User: My target is a bacterial D-alanyl-D-alanine carboxypeptidase, and my binder is a nanobody. Where do they meet?

Target sequence: MTLAQALQNSSAPPDILATQTLIELEFWNFSGEIQSGFLVAHRELETEIRAIFADVLVAQFPIFQMLPVSEFRWSDGVSMAQNNTSAFNYRRKVGKTALSYHATGRAIDINPRQNPYICGDLVLPPGAFYNSETPGTLTENGAVVRAFESRGWVWGGRWQQIQDFHHFEKPAG

Starting nanobody: QLQLVESGGGLVQAGGSMRLSCAASRNIRHYLIGWHRQAPGKQRELVAKIVLSVKVYADSVKGRFTISRDNTKNTVYLQMNSLKVEDTAVYYCAARRKPLGEEYWGQGTQVTVSS

Computed backbone of the complex, before any changes:
């Protein structure tokens, strides 16, 4: 897969697209096999993303799949429902007018079906359930949350009024 | 069933070098493989682990020991340099596919470092 293929049909402005890079990563799947996947992310973050996912690999934390959101026609809902681990998607925050940190390749979602977005009665993806005992679930004392947070990323699972358990973000500067 | 067999242990002078081998009975691509050691009267401790090309070392051996793998021989190696008397232990190879999955252990190989 090339970067051009991973970015096809994006509605993002050209200057945002120019900041993105394609990162190939190895991960454990839920069957206990190692497979390859791809993230599109801001090129500034490539080195630390590779270091984070090396820690994830050593922890043997399972990931369901890792594909550019273009494989889901840029639909965040479809990507989440298919349990896709992803980064770049030029879109607004859920229920808001502001751009998501995904819109600049500065956020990563991991296993949304094990790690839902929860706001009141709203659960995304629909039917997802958070259980800290289930494989592929992010927990505050887990190796994956530590791998991100030790590098200055913010985990949405610590938020109070909403909890975005799949979400990690690294704000600019 | 994955079977692991350690070899390469023995007697070595302090400051010397030795290479341990862990031969696996099948392809090891989908395993996290580690070397552990247990000195007399002490708890078993992790020495090094490897998955694909990613390597992790205990602080006590960083810069002196190197873990590596040869996929064509289904073998993981521990190259031990600048050996110290405190490195004396039985060295075990262990492998696991997932965090709560079955662990496979070898029989161990003795390493003795004399002053």
């Amino acid at each position: 897969m090339t970067l051009a293929q991973a970015l096809q049909n994006s509605s993002a402005p050209p200057d945002i697209l120019a900041t993105q890079t394609l990162i190939e990563l190895e991960f454990w799947n839920f069957s206990g096999e190692i497979q390859s996947g791809f993230l599109v992310a801001h090129r500034e973050l490539e080195t630390e993303i590779r270091a984070i996912f090396a820690d994830v690999l050593v922890a043997q934390f399972p990931i369901f799949q890792m594909l550019p959101v273009s494989e889901f026609r840029w639909s965040d809902g479809v990507s989440m429902a298919q349990n896709n681990t992803s980064a770049f998607n030029y879109r607004r925050k859920v229920g808001k007018t502001a751009l998501s940190y995904h819109a600049t390749g500065r956020a990563i979602d991991i296993n949304p079906r094990q790690n839902p977005y929860i706001c009141g009665d709203l659960v995304l993806p629909p039917g997802a359930f958070y259980n800290s005992e289930t494989p592929g679930t992010l927990t505050e004392n887990g190796a994956v949350v530590r791998a991100f947070e030790s590098r200055g990323w913010v985990w949405g699972g610590r938020w109070q009024q909403i909890q975005d358990f799949h979400h990690f973000e690294k704000p600019a500067g | 069933q994955l079977q692991l067999v350690e070899s390469g242990g023995g007697l070595v002078q302090a400051g010397g070098s030795m290479r341990l081998s862990c031969a696996a009975s099948r392809n090891i691509r989908h395993y996290l493989i580690g070397w552990h050691r247990q000195a007399p009267g002490k708890q078993r401790e992790l020495v090094a682990k490897i998955v694909l090309s990613v390597k992790v070392y205990a602080d006590s051996v960083k810069g002196r020991f190197t873990i590596s793998r040869d996929n064509t021989k289904n073998t993981v190696y521990l190259q031990m340099n600048s050996l110290k008397v405190e490195d004396t232990a039985v060295y075990y190879c262990a492998a696991r596919r997932k965090p709560l999955g079955e662990e496979y252990w070898g029989q161990g190989t003795q390493v003795t470092v004399s002053s």

Reply: The site spans target strand residues E26, W28, G32, E33 and I34, a helix bearing A54, L57 and V58, and the loop residue Q60. Every structure and effect on binding here is a computed prediction, not a measurement. Numbering runs sequentially along each chain, without an antibody scheme. Each design is built on and compared with the reference, the best so far, initially your starting nanobody.

User: What happens with binder replacements L to D at position 32, R to K at 96 and K to I at 98?

Reply: The combination is predicted to be severely damaging. In the reference, binder L32 rests against target Q60, R96 hydrogen-bonds to it and K98 grazes it. The new design cannot be placed reliably. Putting a charge where leucine packs may be costly, but no replacement is isolated.

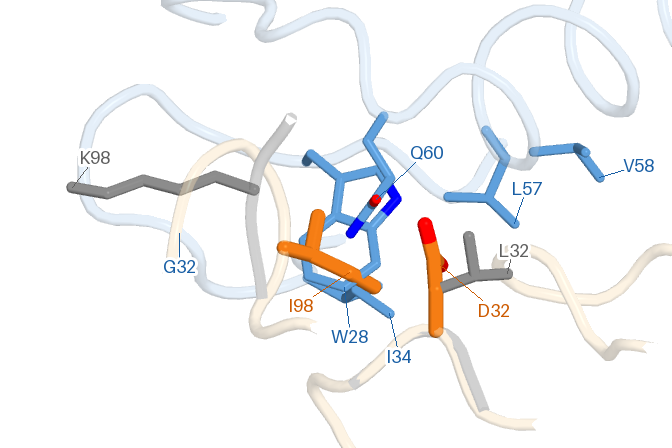
Replacements K to I at 98 and L to D at 32, overlaid on the reference pose near target W28 and Q60, with old side chains gray, new ones orange and target residues blue. Dashes in these pictures mark polar contacts in a single prediction; the text follows the consensus of the predictions, so the two can differ.

User: How about L to F at position 52 and R to K at 97?

Reply: This pair is predicted to be highly damaging. Binder F52 keeps leucine's contacts with target E26 and I34 but loses L57. Binder K97 retains a backbone hydrogen bond to target Q60, while arginine's bond to G32 and salt bridge with E33 disappear. Lysine may be unable to reproduce arginine's broad hydrogen-bonding geometry.

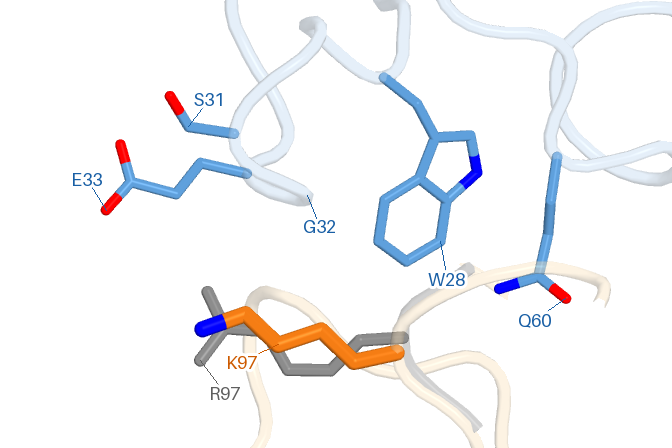
R to K at 97, beside target G32, E33 and Q60.

User: And H to W at position 30 with Y to Q at 31?

Reply: A strongly damaging effect is predicted. Binder H30 originally lies against target E33 and I34, hydrogen-bonding to the I34 backbone, while binder Y31 only brushes target W28. Tryptophan might disrupt that bond, but there is no dependable pose to check.

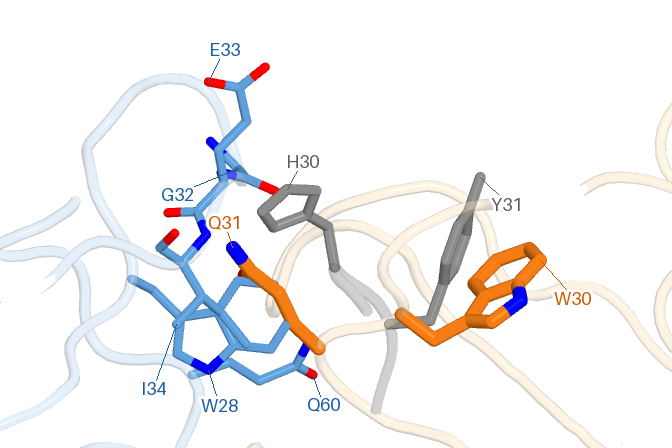
H to W at 30 and Y to Q at 31, overlaid on the reference pose near target W28, E33 and I34.

User: What about L to T at position 32, V to Y at 51 and L to W at 52?

Reply: Together they are predicted to be severely damaging. In the reference, binder V51 nestles against hydrophobic target W28, L57 and V58, with binder L52 alongside. Two large aromatic rings could crowd this patch, though the design's placement is uncertain.

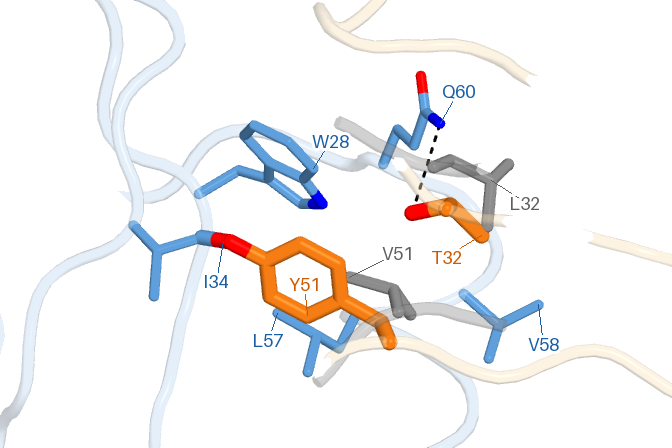
V to Y at 51 and L to T at 32, near target W28, L57, V58 and Q60.

User: What follows from K to R at position 49 and L to P at 52?

Reply: These are predicted to be very damaging. Binder R49 loses lysine's contact with target V58, and binder P52 keeps only target I34. Binder S53 gains a hydrogen bond to target E26, but binder V51 loses target W28 and V58. The lost hydrophobic packing plausibly outweighs the new bond.

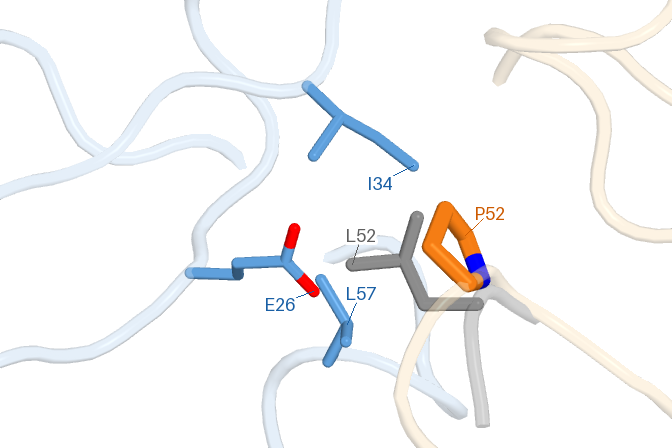
L to P at 52, beside target E26, I34 and L57.

User: How do V to A at position 51, R to W at 96 and K to P at 98 fare?

Reply: The design is predicted to be damaging. The shorter binder A51 reaches target L57 but no longer W28 or V58, and binder W96 gives up arginine's hydrogen bonds to target Q60. New contacts, including binder P98 against target W28 and Q60, apparently fail to compensate.

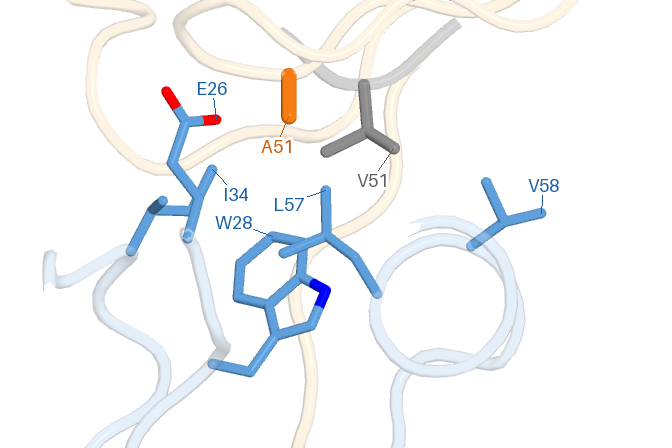
V to A at 51, facing target W28, L57 and V58.

User: What of H to I at position 30, V to L at 51 and P to Q at 99?

Reply: They are predicted to be highly damaging. Isoleucine removes the polar group at binder 30, leucine enlarges 51, and glutamine replaces the proline lying against target Q60. Without a trustworthy pose, the cause stays unresolved.

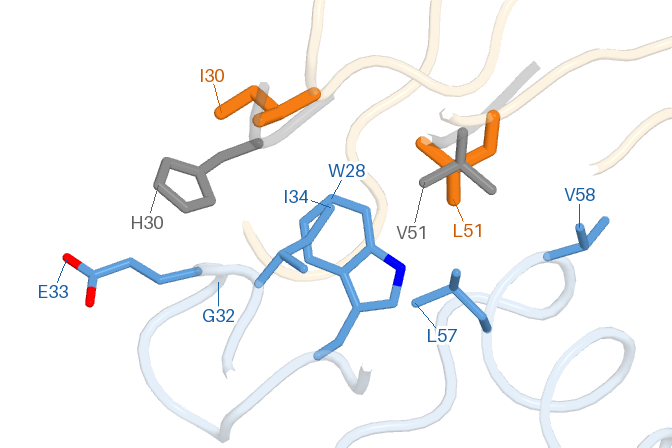
V to L at 51 and H to I at 30, near target W28, E33, I34 and L57.

User: And Y to V at position 31 with R to K at 97?

Reply: A damaging effect is predicted. Binder V31 makes no lasting contact, and K97 merely skims target W28 and G32, losing arginine's polar interactions. Binder H30 also loses its bond to the target I34 backbone. Both designs containing K97 suffer, which suggests arginine matters, although neither isolates it.

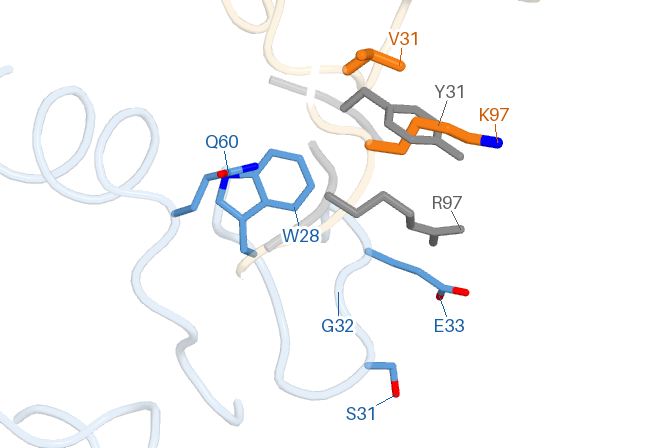
R to K at 97 and Y to V at 31, near target W28, G32 and E33.

User: What about L to Y at position 32 and V to I at 54?

Reply: This is predicted to be severely damaging, so the starting nanobody remains the reference. There, binder L32 meets target Q60, and binder V54 meets target A54 and V58. Both replacements add bulk that may not fit, but no reliable arrangement emerges.

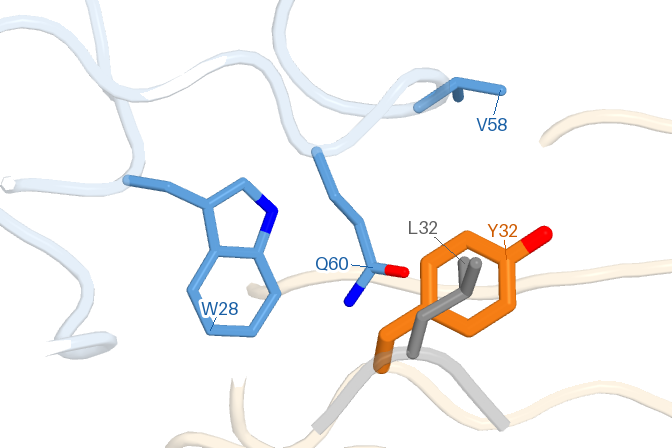
L to Y at 32, near target W28, V58 and Q60.

User: How about H to N at position 30, L to G at 52 and K to N at 98?

Reply: The design is predicted to be advantageous and becomes the reference, carrying all three replacements forward. Binder N30 keeps histidine's contact with target E33 and its bond to the I34 backbone. Binder N98, like lysine, only grazes target Q60.

Binder G52 surrenders most of leucine's packing, but neighbouring S53 now hydrogen-bonds to target E26 through both backbone and side chain. Binder V54 shifts from target V58 to L57. Glycine's small size and flexibility may let the loop settle against the strand. The gain comes despite binder V56 losing target V58 and binder R97 losing its salt bridge with target E33.

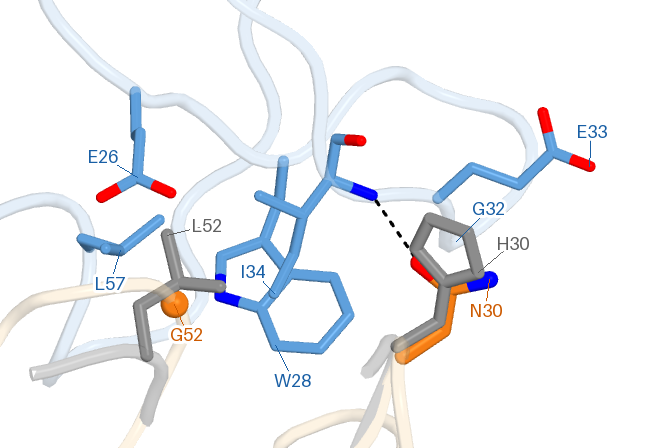
H to N at 30 and L to G at 52, near target E26, E33, I34 and L57.

User: What happens with R to N at position 96 and N to K at 98?

Reply: An advantageous effect is predicted, making this the reference, with N96 and the restored K98. Binder N96 keeps a side-chain hydrogen bond to target Q60. The backbone bonds to Q60 from binder 96 and 97 give way to one from K98, which also lies against it. Binder R97 gains packing with target W28, and binder L100 with target G32. The shorter asparagine may help CDR3 reseat, though both replacements could contribute.

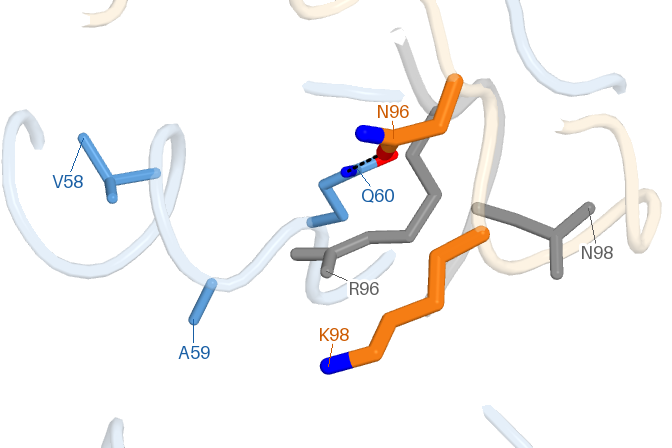
R to N at 96 and N to K at 98, beside target V58, A59 and Q60.

User: And R to Y at position 29, N to Y at 30 and S to R at 53?

Reply: These are predicted to be strongly damaging. In the reference, binder R29 and N30 both hydrogen-bond to the target I34 backbone. The tyrosines lean on I34 instead, with Y29 bonding to target E26. Binder R53 keeps the backbone bond to E26 but lacks serine's side-chain bond. Added packing seems a poor substitute for the lost hydrogen bonds.

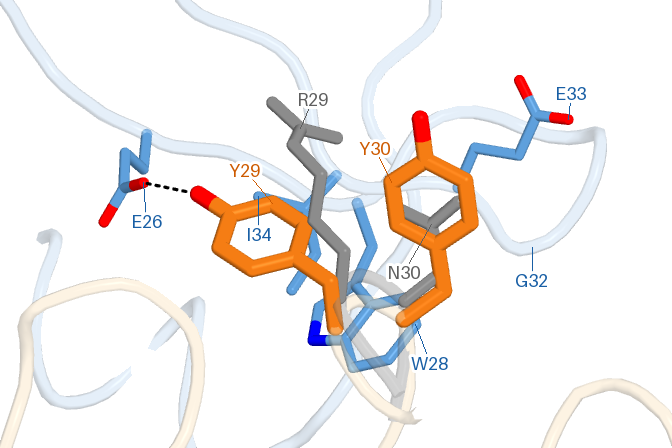
N to Y at 30 and R to Y at 29, near target E26, E33 and I34.

User: What of R to G at position 29 and G to E at 52?

Reply: The pair is predicted to be damaging. Binder G29 loses the bond to target I34. Binder E52 adds packing but brings its negative charge close to target E26, and binder S53 loses its bonds there. Repulsion probably contributes.

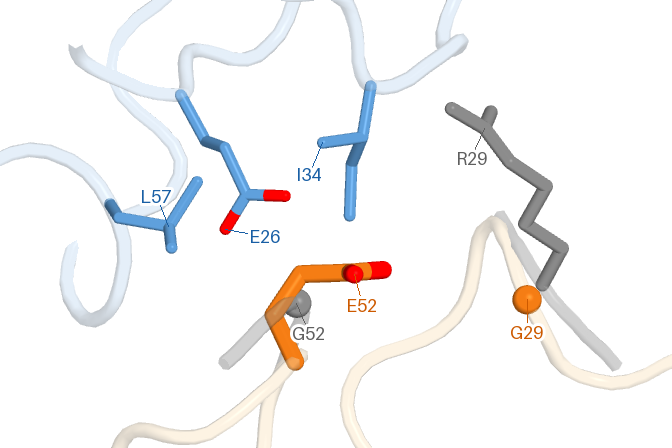
G to E at 52 and R to G at 29, near target E26, I34 and L57.

User: How do N to Y at position 30 and G to W at 52 fare?

Reply: They too are predicted to be damaging. Binder Y30 trades its hydrogen bond to target I34 for packing. Binder W52 covers target E26 and I34, and binder S53 again loses its bonds. Since tryptophan is uncharged, bulk at 52 may be enough to disturb the serine.

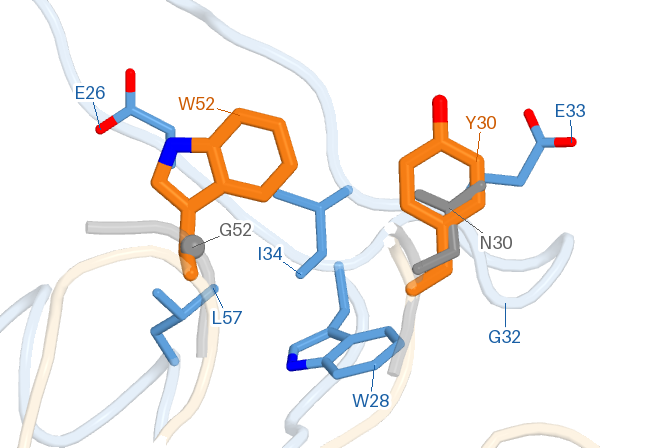
N to Y at 30 and G to W at 52, near target E26, E33 and I34.

User: What about G to Y at position 52 and R to L at 97?

Reply: A severely damaging effect is predicted, and the reference stands. No credible pose is available to explain it. Tyrosine may crowd the loop, while leucine's side chain cannot replace the hydrogen bond from binder R97 to the target G32 backbone.

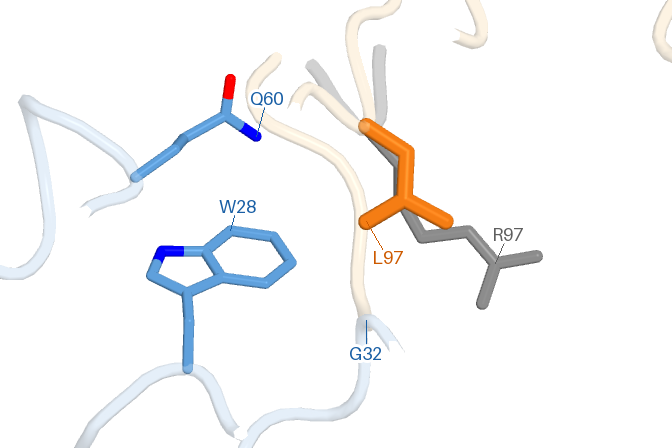
R to L at 97, near target W28, G32 and Q60.

User: Which design is best overall?

Reply: It carries H to N at position 30, L to G at 52 and R to N at 96, together predicted to be highly advantageous over the start, with a confidently modelled interface.

Its sequence: QLQLVESGGGLVQAGGSMRLSCAASRNIRNYLIGWHRQAPGKQRELVAKIVGSVKVYADSVKGRFTISRDNTKNTVYLQMNSLKVEDTAVYYCAANRKPLGEEYWGQGTQVTVSS

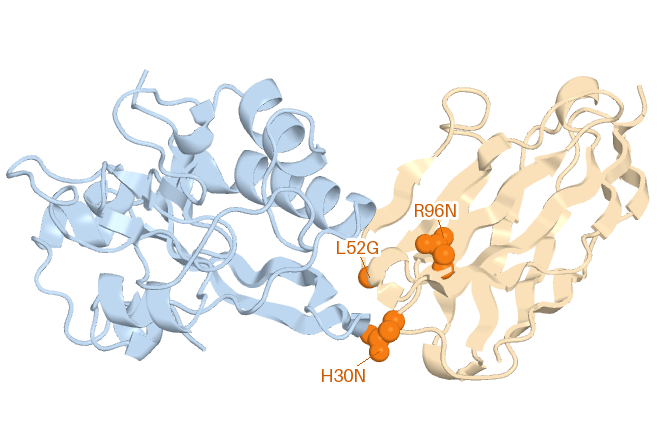
The whole final complex, with the target pale blue, the binder pale orange and side chains differing from the start as orange spheres.

User: What does this target want from a binder?

Reply: The predictions favor compact hydrophobic packing surrounded by well-placed hydrogen bonds. Binder V51 fits target W28, L57 and V58, with binder V54 and K49 against the helix. Along the strands, they favor binder R29 and N30 bonding to the target I34 backbone, tiny G52 beside an S53 that bonds to target E26, and binder R97 engaging target W28 and G32. Target Q60 suits a short polar side chain at binder 96, a backbone bond from K98 and packing from L32 and P99.

Because the replacements come in groups, individual preferences are inferences. The predictions lean against resizing binder V51, bulky or acidic residues at 52, large hydrophobic residues at 30, and replacing L32 or R97, especially where extra packing costs existing hydrogen bonds.